Scientist: The surface this nanobody covers on its target, a bacteriocin-protection protein, is an alanine-rich helix and the loop leading into it, with acidic side chains near their junction.

The target is: MSDTPQTTTPAPGSAPSAAASSPALPGGVVHELPADLAASLLADPPTAQLWRGLTPLGRNEFVCWVEDAKKPETRARRIRRTGEEMHEGKRRPCCWPGCKHRERTGR

The starting binder is: QVQLVESGGGLVQAGGSLRLSCAASESTLRRFVMGWFRQAPGPEREFVATILPGGGITYYRNSVKGRFTISRDNAKNTVYLQMNNMKPEDTAVYYCAAFGSSGRGLFGLKFYWGQGTQVTVSS

Structure prediction before any mutation:
């Protein structure tokens, strides 16, 4: 955990100050983390830690999946499922064909 | 541009209650996830509760579920944290926060913070 590079601007272990001491949550390759998904992840530190352990591609897939929901209830369910699927060992949303907003080189 | 003003901190006995208030603008409450974070001795602010801009969706840290309630009063442009059945481990500086997408960036969320209010729970 502490071996993971921090790409944020603040230094590790910084003093209590505005944004520098906030737990940062990374986004995906082409999708930034939406605030509602972030709020859900922040609420449970073990879930937030699983999120930080995903690859940028994996996070991008979850964000894209959440953003693809058309109805608010579907979006809320996908946000809940993101945490649950990570705890089940998934590194990407189960059975979702993949983000169409990035290079389609078979990845 | 985003200004958050907390109030309501103080000393309370274990089992007691306090209500924190966070005054913000109407536009801030409409645009951002609002929330409370706290910092006990140590470097990290920990999540306590959030309320999404629509007001109908809330999230809580597990250790405070059932004891703390986040709410908003749109007429007063204020977000509240009602803290019941308080425990010594709730002792911390509590910060009101507003956060949302930065819009165009790849850097994720932008957080805005109040100055903090001390809450001390004696045993």

How are swaps in the binder judged?

Colleague: Each step is compared with the reference, the best design so far. Structures and binding changes alike are computed predictions, not measurements. Numbering is sequential along each chain, with no antibody scheme.

Scientist: What happens with glutamate in place of Leu52 and arginine in place of Tyr59?

Colleague: In CDR2, Leu52 rests on the target's Asp36, and Tyr59 covers its Ala39, Ser40 and Ala43. The pair scores far below the starting design. No reliable pose emerges. Losing two packing surfaces to charged groups is a plausible cause, though their effects can't be separated.

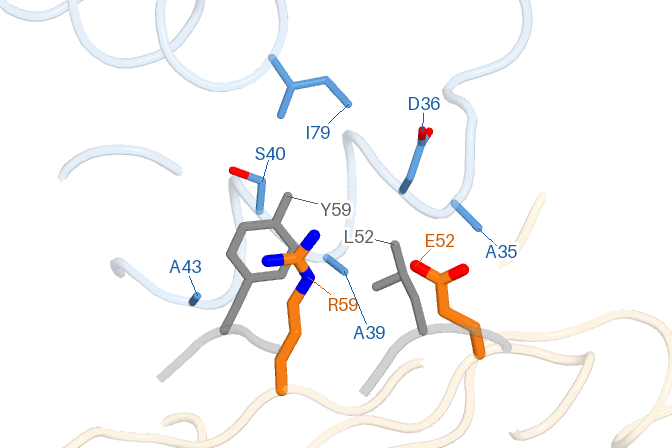
Glutamate in place of Leu52 and arginine in place of Tyr59 near target Asp36 and Ala39, with old side chains gray, new ones orange and target residues blue. Each close-up shows one of several predicted models, with close polar atoms joined by dashes; the discussion ignores those that don't recur across predictions.

Scientist: And glycine in place of Leu106, with serine in place of Phe107?

Colleague: Neither CDR3 residue has a steady partner on the target. The step brings a predicted gain and becomes the reference. The backbone of Gly106 hydrogen-bonds to target Glu32, so shedding the two bulky groups may let the loop settle closer.

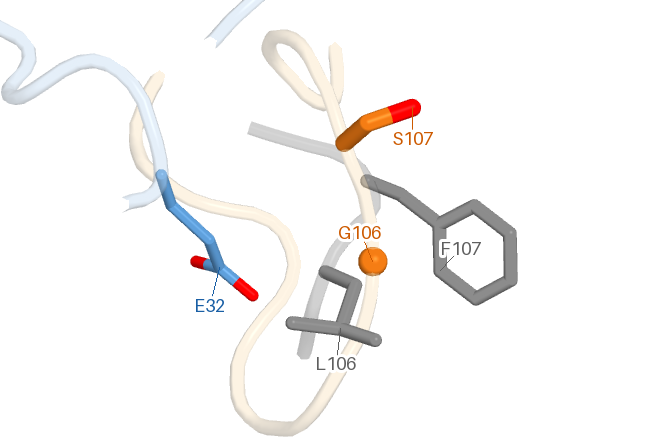
Glycine in place of Leu106 and serine in place of Phe107, with target Glu32.

Scientist: What about valine in place of Leu52 and arginine in place of Ile57?

Colleague: Leu52 lies against target Asp36, while Ile57 makes no lasting contact. The predicted loss is large. The binder can't be placed with confidence, so contacts offer no explanation, although valine may be too short to cover that aspartate.

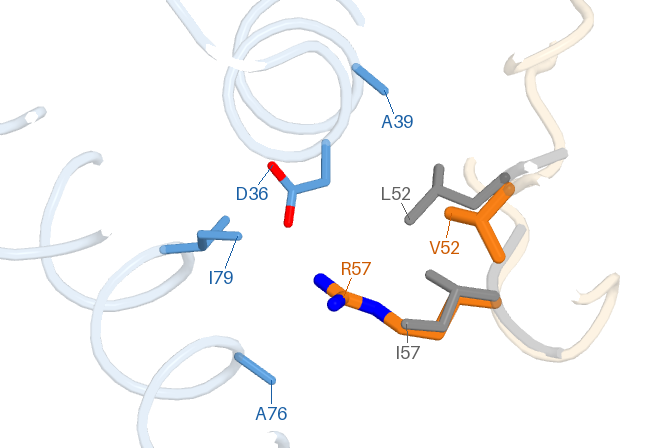
Valine in place of Leu52 and arginine in place of Ile57, laid onto the earlier pose near target Asp36 and Ala76.

Scientist: How about glutamine in place of Phe99 and tryptophan in place of Tyr112?

Colleague: In CDR3, Phe99 sits on target Ala39 and Leu42, and Tyr112 has no regular partner. This scores far below the reference, and its pose is uncertain. A polar amide probably suits that nonpolar patch poorly, but this step alone can't assign blame.

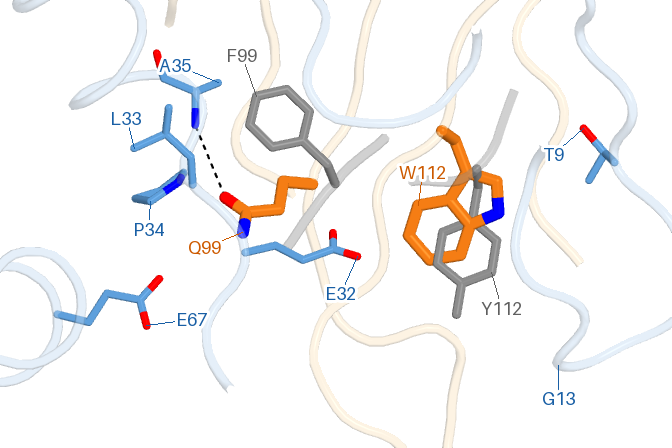
Glutamine in place of Phe99 and tryptophan in place of Tyr112, with target Glu32 through Ala35.

Scientist: What comes of aspartate in place of Gly55 with arginine in place of Ile57?

Colleague: Neither old residue touches the target consistently. The pair scores above the reference, and both swaps stay. Asp55 has no steady contact, and Arg57 only grazes target Ala76. Elsewhere, binder Ser101 gains a hydrogen bond to the backbone of target Leu33, and binder Gly106 bonds backbone to backbone with target Gly27. The benefit may therefore be indirect.

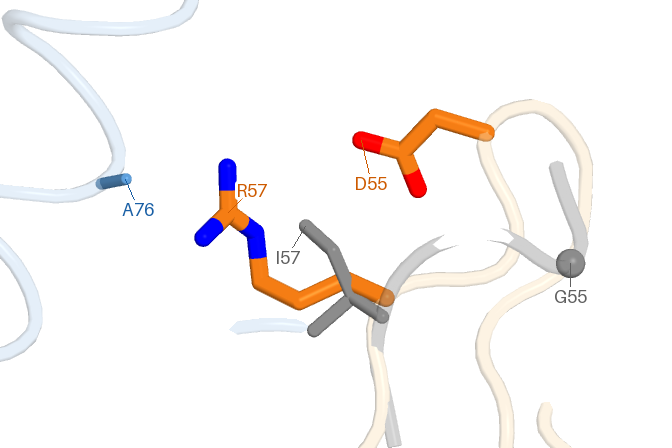
Aspartate in place of Gly55 and arginine in place of Ile57, with target Ala76.

Scientist: And tryptophan in place of Tyr112 by itself?

Colleague: Tyr112 still lacks a steady contact. The result is a predicted gain, giving a new reference. Trp112 finds no stable partner either, so contacts don't explain it. It does point to Gln99 as the likelier problem in the earlier pair.

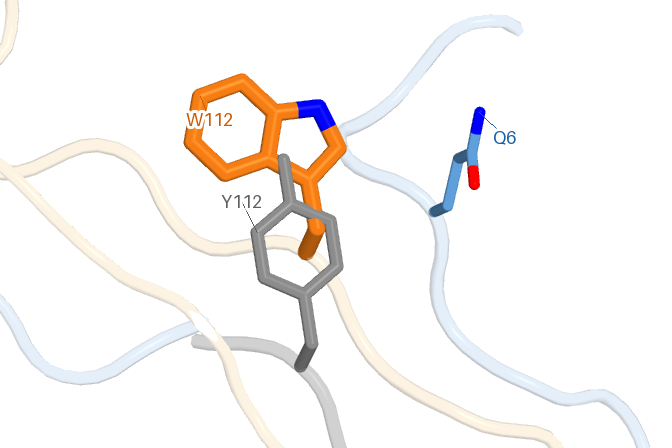
Tryptophan in place of Tyr112, with target Gln6.

Scientist: What about threonine in place of Val33 and tyrosine in place of Arg57?

Colleague: Val33, in CDR1, presses on target Ala35, and Arg57 now rests on target Ala76. The variant scores far below the reference. Thr33 merely brushes Ala35, and Tyr57 skims target Pro72. Binder Thr50 and Tyr59 gain packing, but Phe99 loses target Ala39. A hydroxyl beside an alanine methyl could be costly, as could removing the arginine.

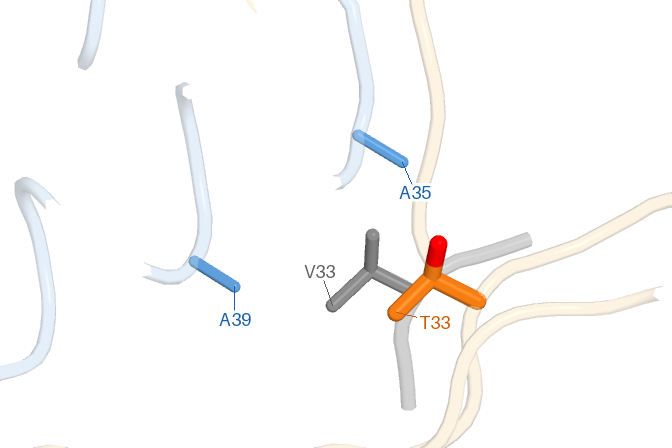
Threonine in place of Val33, beside target Ala35 and Ala39.

Scientist: Suppose there is lysine in place of both Arg57 and Ser101?

Colleague: Arg57 meets target Ala76, while Ser101 lies against target Glu32 and bonds to the Leu33 backbone. A large predicted loss follows. Lys57 has no steady contact. Lys101 spans target Glu32 through Pro34 and forms a salt bridge with target Glu67, but the backbone bond disappears and the pose moves. The new charge pair apparently can't repay what is disturbed.

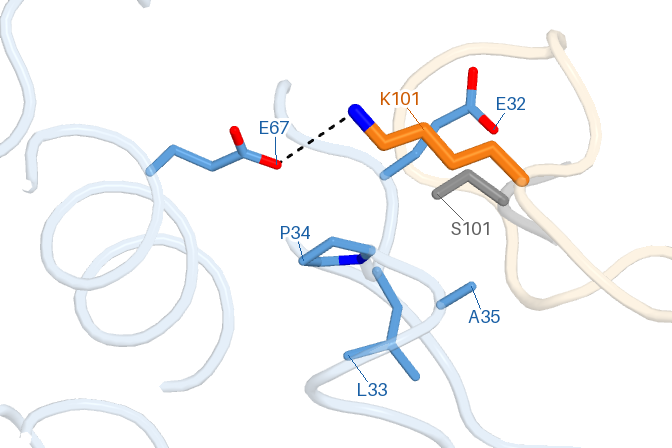
Lysine in place of Ser101, with target Glu32, Leu33, Pro34 and Glu67.

Scientist: How does valine in place of Thr50 fare?

Colleague: Thr50 lightly touches target Ala39. The swap scores about level with the reference, which stays. Valine is similar in size and makes the same faint contact, suggesting that the hydroxyl matters little.

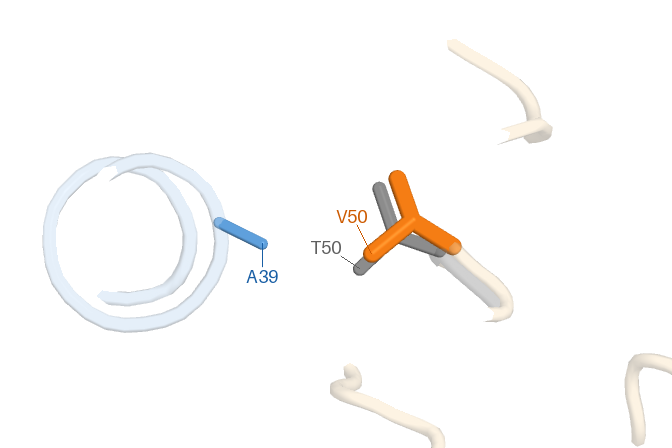
Valine in place of Thr50, beside target Ala39.

Scientist: And phenylalanine in place of Tyr59?

Colleague: Tyr59 covers target Ala39 and Ser40. This one scores below the reference. Phenylalanine covers the same residues, so packing doesn't account for the loss. Tyrosine's hydroxyl may better suit the polar groups or water nearby.

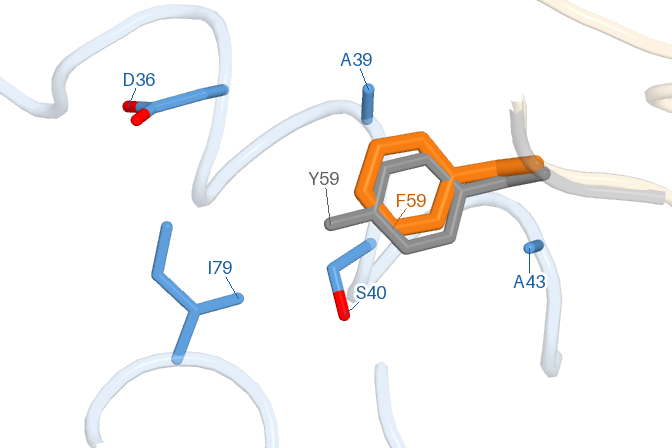
Phenylalanine in place of Tyr59, near target Asp36, Ala39 and Ser40.

Scientist: What of isoleucine in place of Phe99 with methionine in place of Gly108?

Colleague: Phe99 leans on target Ala39 and Leu42, and Gly108 grazes target Leu25 and Gly27. Together the swaps give a large predicted loss. Met108 lies along target Ala24 through Pro26, but Ile99 holds no contact. The binder shifts, parting Ser101 from its bond to target Leu33 and Trp113 from target Ser22. Either the missing ring or the added bulk could unseat it.

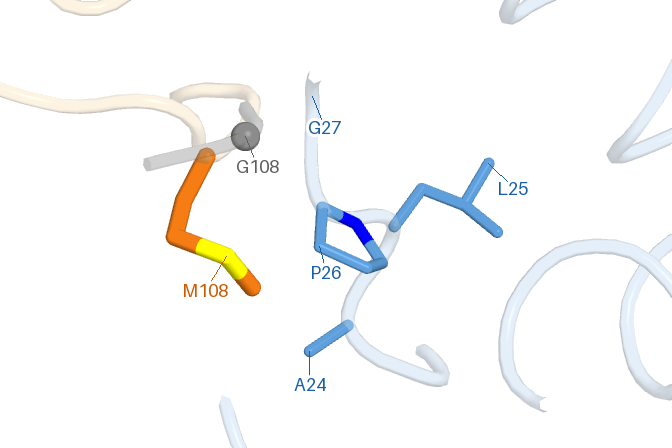
Methionine in place of Gly108, with target Ala24 through Gly27.

Scientist: And lysine in place of Arg57 with proline in place of Ser101?

Colleague: The arginine touches target Ala76, and the serine meets target Glu32 and the Leu33 backbone. The pair scores far below the reference. Lys57 again has no partner. Pro101 still meets Glu32, to which binder Arg104 adds a backbone hydrogen bond. Proline can't donate the bond to Leu33, a possible cause, but lysine may share the blame.

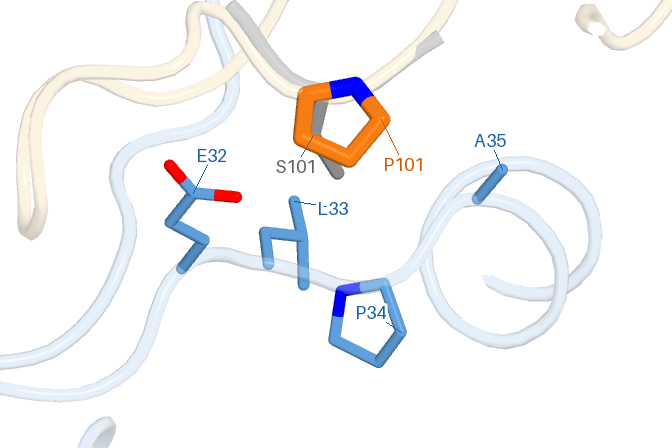
Proline in place of Ser101, with target Glu32 through Ala35.

Scientist: What does tyrosine in place of Gly106 do?

Colleague: Gly106 skims the target's loop at Pro26 through Gly28, His31 and Glu32. The prediction is a loss. Tyr106 lies on target Gly27 and Gly28, with a backbone bond to Gly27, but the pose changes. Making room for the ring probably compromises the fit elsewhere.

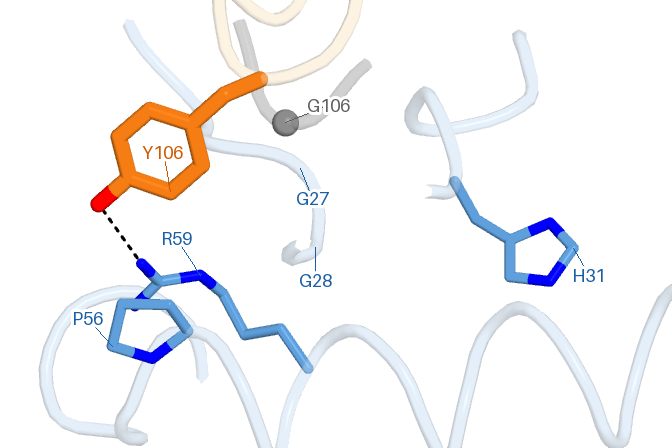
Tyrosine in place of Gly106, near target Gly27, Gly28 and His31.

Scientist: How about isoleucine in place of Leu52?

Colleague: Leu52 rests on target Asp36. The swap scores above the reference and is carried forward. Ile52 keeps that contact, binder Arg57 joins it there, and binder Phe47 and Thr50 close onto target Ala39, though Phe99 leaves target Leu42. The same bulk, branched differently, may seat the helix more snugly.

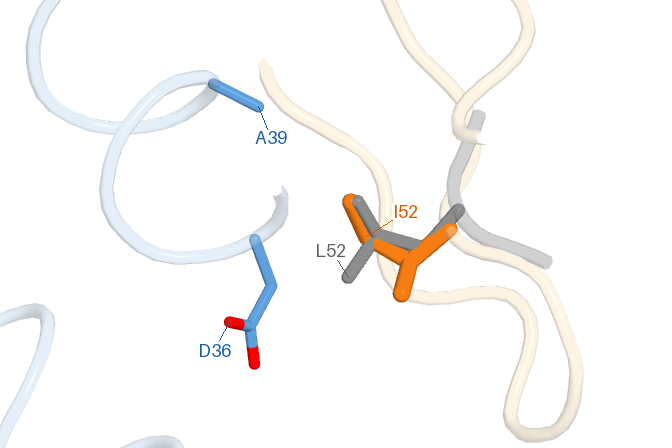
Isoleucine in place of Leu52, beside target Asp36 and Ala39.

Scientist: And methionine in place of Arg104?

Colleague: Arg104 just reaches target Glu32. Predicted binding is essentially unchanged, so arginine stays. Met104 stretches along target Val30, His31 and Glu32, perhaps trading a weak charge attraction for packing of similar worth.

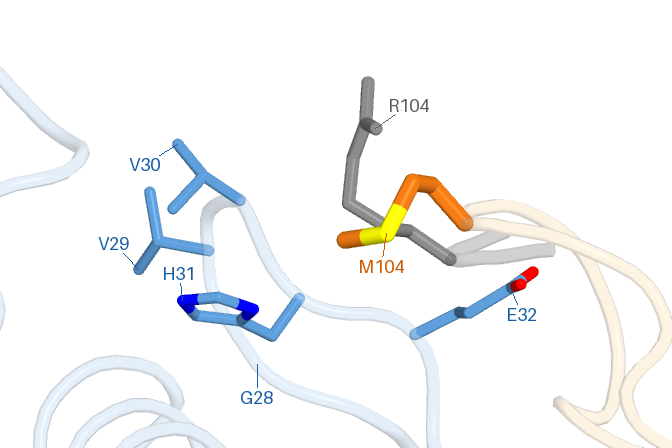
Methionine in place of Arg104, with target Gly28 through Glu32.

Scientist: What happens with leucine in place of Phe99?

Colleague: The ring now covers target Ala35 and Ala39. The predicted loss is large. Leu99 only brushes Ala35, and the binder moves. Despite some new packing, Phe47 loses target Ala39, Arg57 loses target Asp36, and Ser107 loses target Ala24. As a lone swap, this suggests that hydrophobicity isn't enough without the ring's reach and shape.

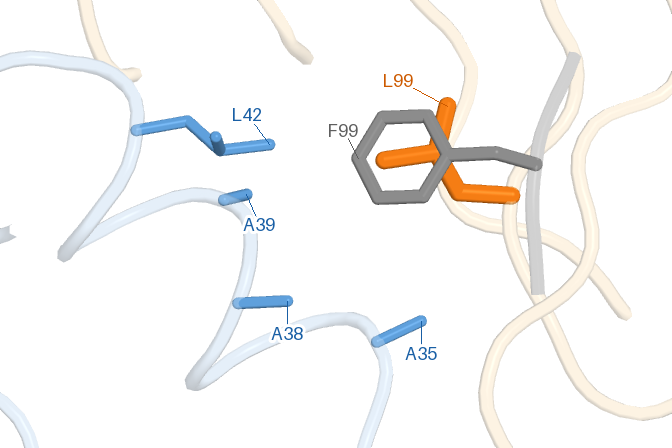
Leucine in place of Phe99, with target Ala35, Ala38, Ala39 and Leu42.

Scientist: And tyrosine in place of Ser101?

Colleague: Ser101 touches target Glu32 and bonds to the Leu33 backbone. The variant scores below the reference. Tyr101 keeps both interactions and adds packing against Leu33, yet the pose slips. Binder Phe99 leaves target Ala35, and Ser107 loses target Ala24 and its backbone bond with target Leu25. Small size seems to matter here, beyond hydrogen bonding.

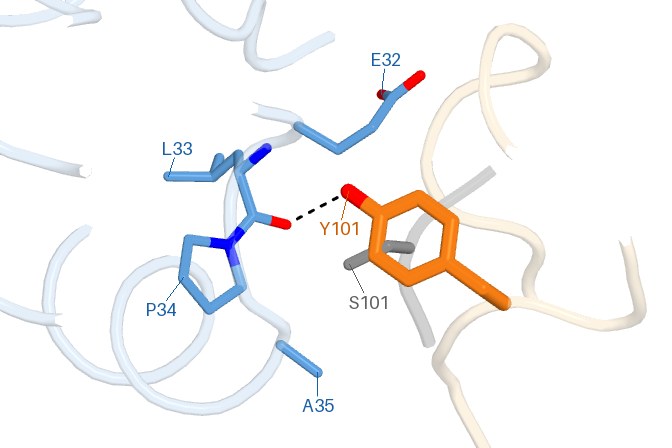
Tyrosine in place of Ser101 near target Glu32 and Leu33, with the old binder laid onto the new pose.

Scientist: Which design comes out best overall?

Colleague: The one carrying Ile52, Asp55, Arg57, Gly106, Ser107 and Trp112. It scores far above the start, with a confidently predicted interface.

Its sequence is: QVQLVESGGGLVQAGGSLRLSCAASESTLRRFVMGWFRQAPGPEREFVATIIPGDGRTYYRNSVKGRFTISRDNAKNTVYLQMNNMKPEDTAVYYCAAFGSSGRGGSGLKFWWGQGTQVTVSS

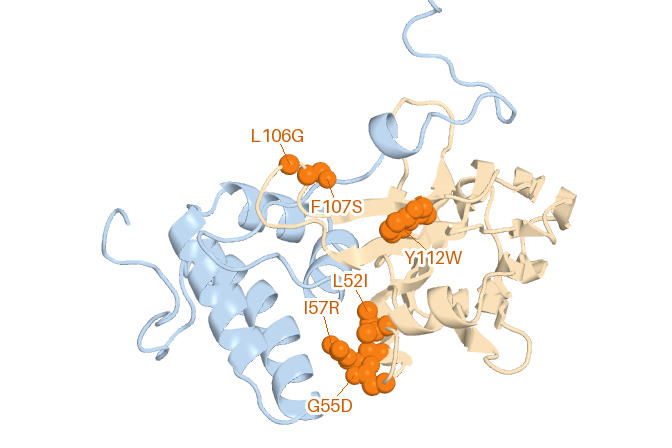
The final complex, with the target pale blue, the binder pale orange and side chains that differ from the start as orange spheres.

Scientist: So what does this target want from a binder?

Colleague: The predictions favor a close, largely nonpolar cover for the target's helix from Ala35 to Ala43, supplied by binder Val33, Phe47, Tyr59, Phe99 and Leu109. They prefer the aromatic ring at 99 and tyrosine over phenylalanine at 59, while 50 accepts threonine or valine. Target Asp36 is best met by Ile52 and Arg57, which forms a salt bridge with it in the final model despite lying near the like charge of target Arg75.

Along the target's loop, they favor small CDR3 residues: glycine at 106, and Ser101 and Ser107 bonding to the target's backbone at Leu33 and Leu25. Binder Phe37, Phe111 and Trp113 gather around target Ser22 and Pro23, and binder Gln39 and Arg45 meet target Pro16, though no step tests those positions.

The predictions argue against bulk at 101 or 106 and against removing the ring at 99. Less certainly, since the evidence comes from pairs, they disfavor charge at 52 or 59, valine at 52, threonine at 33, and lysine or tyrosine at 57. Extra local contacts tend not to improve predicted binding when they displace the rest of the binder.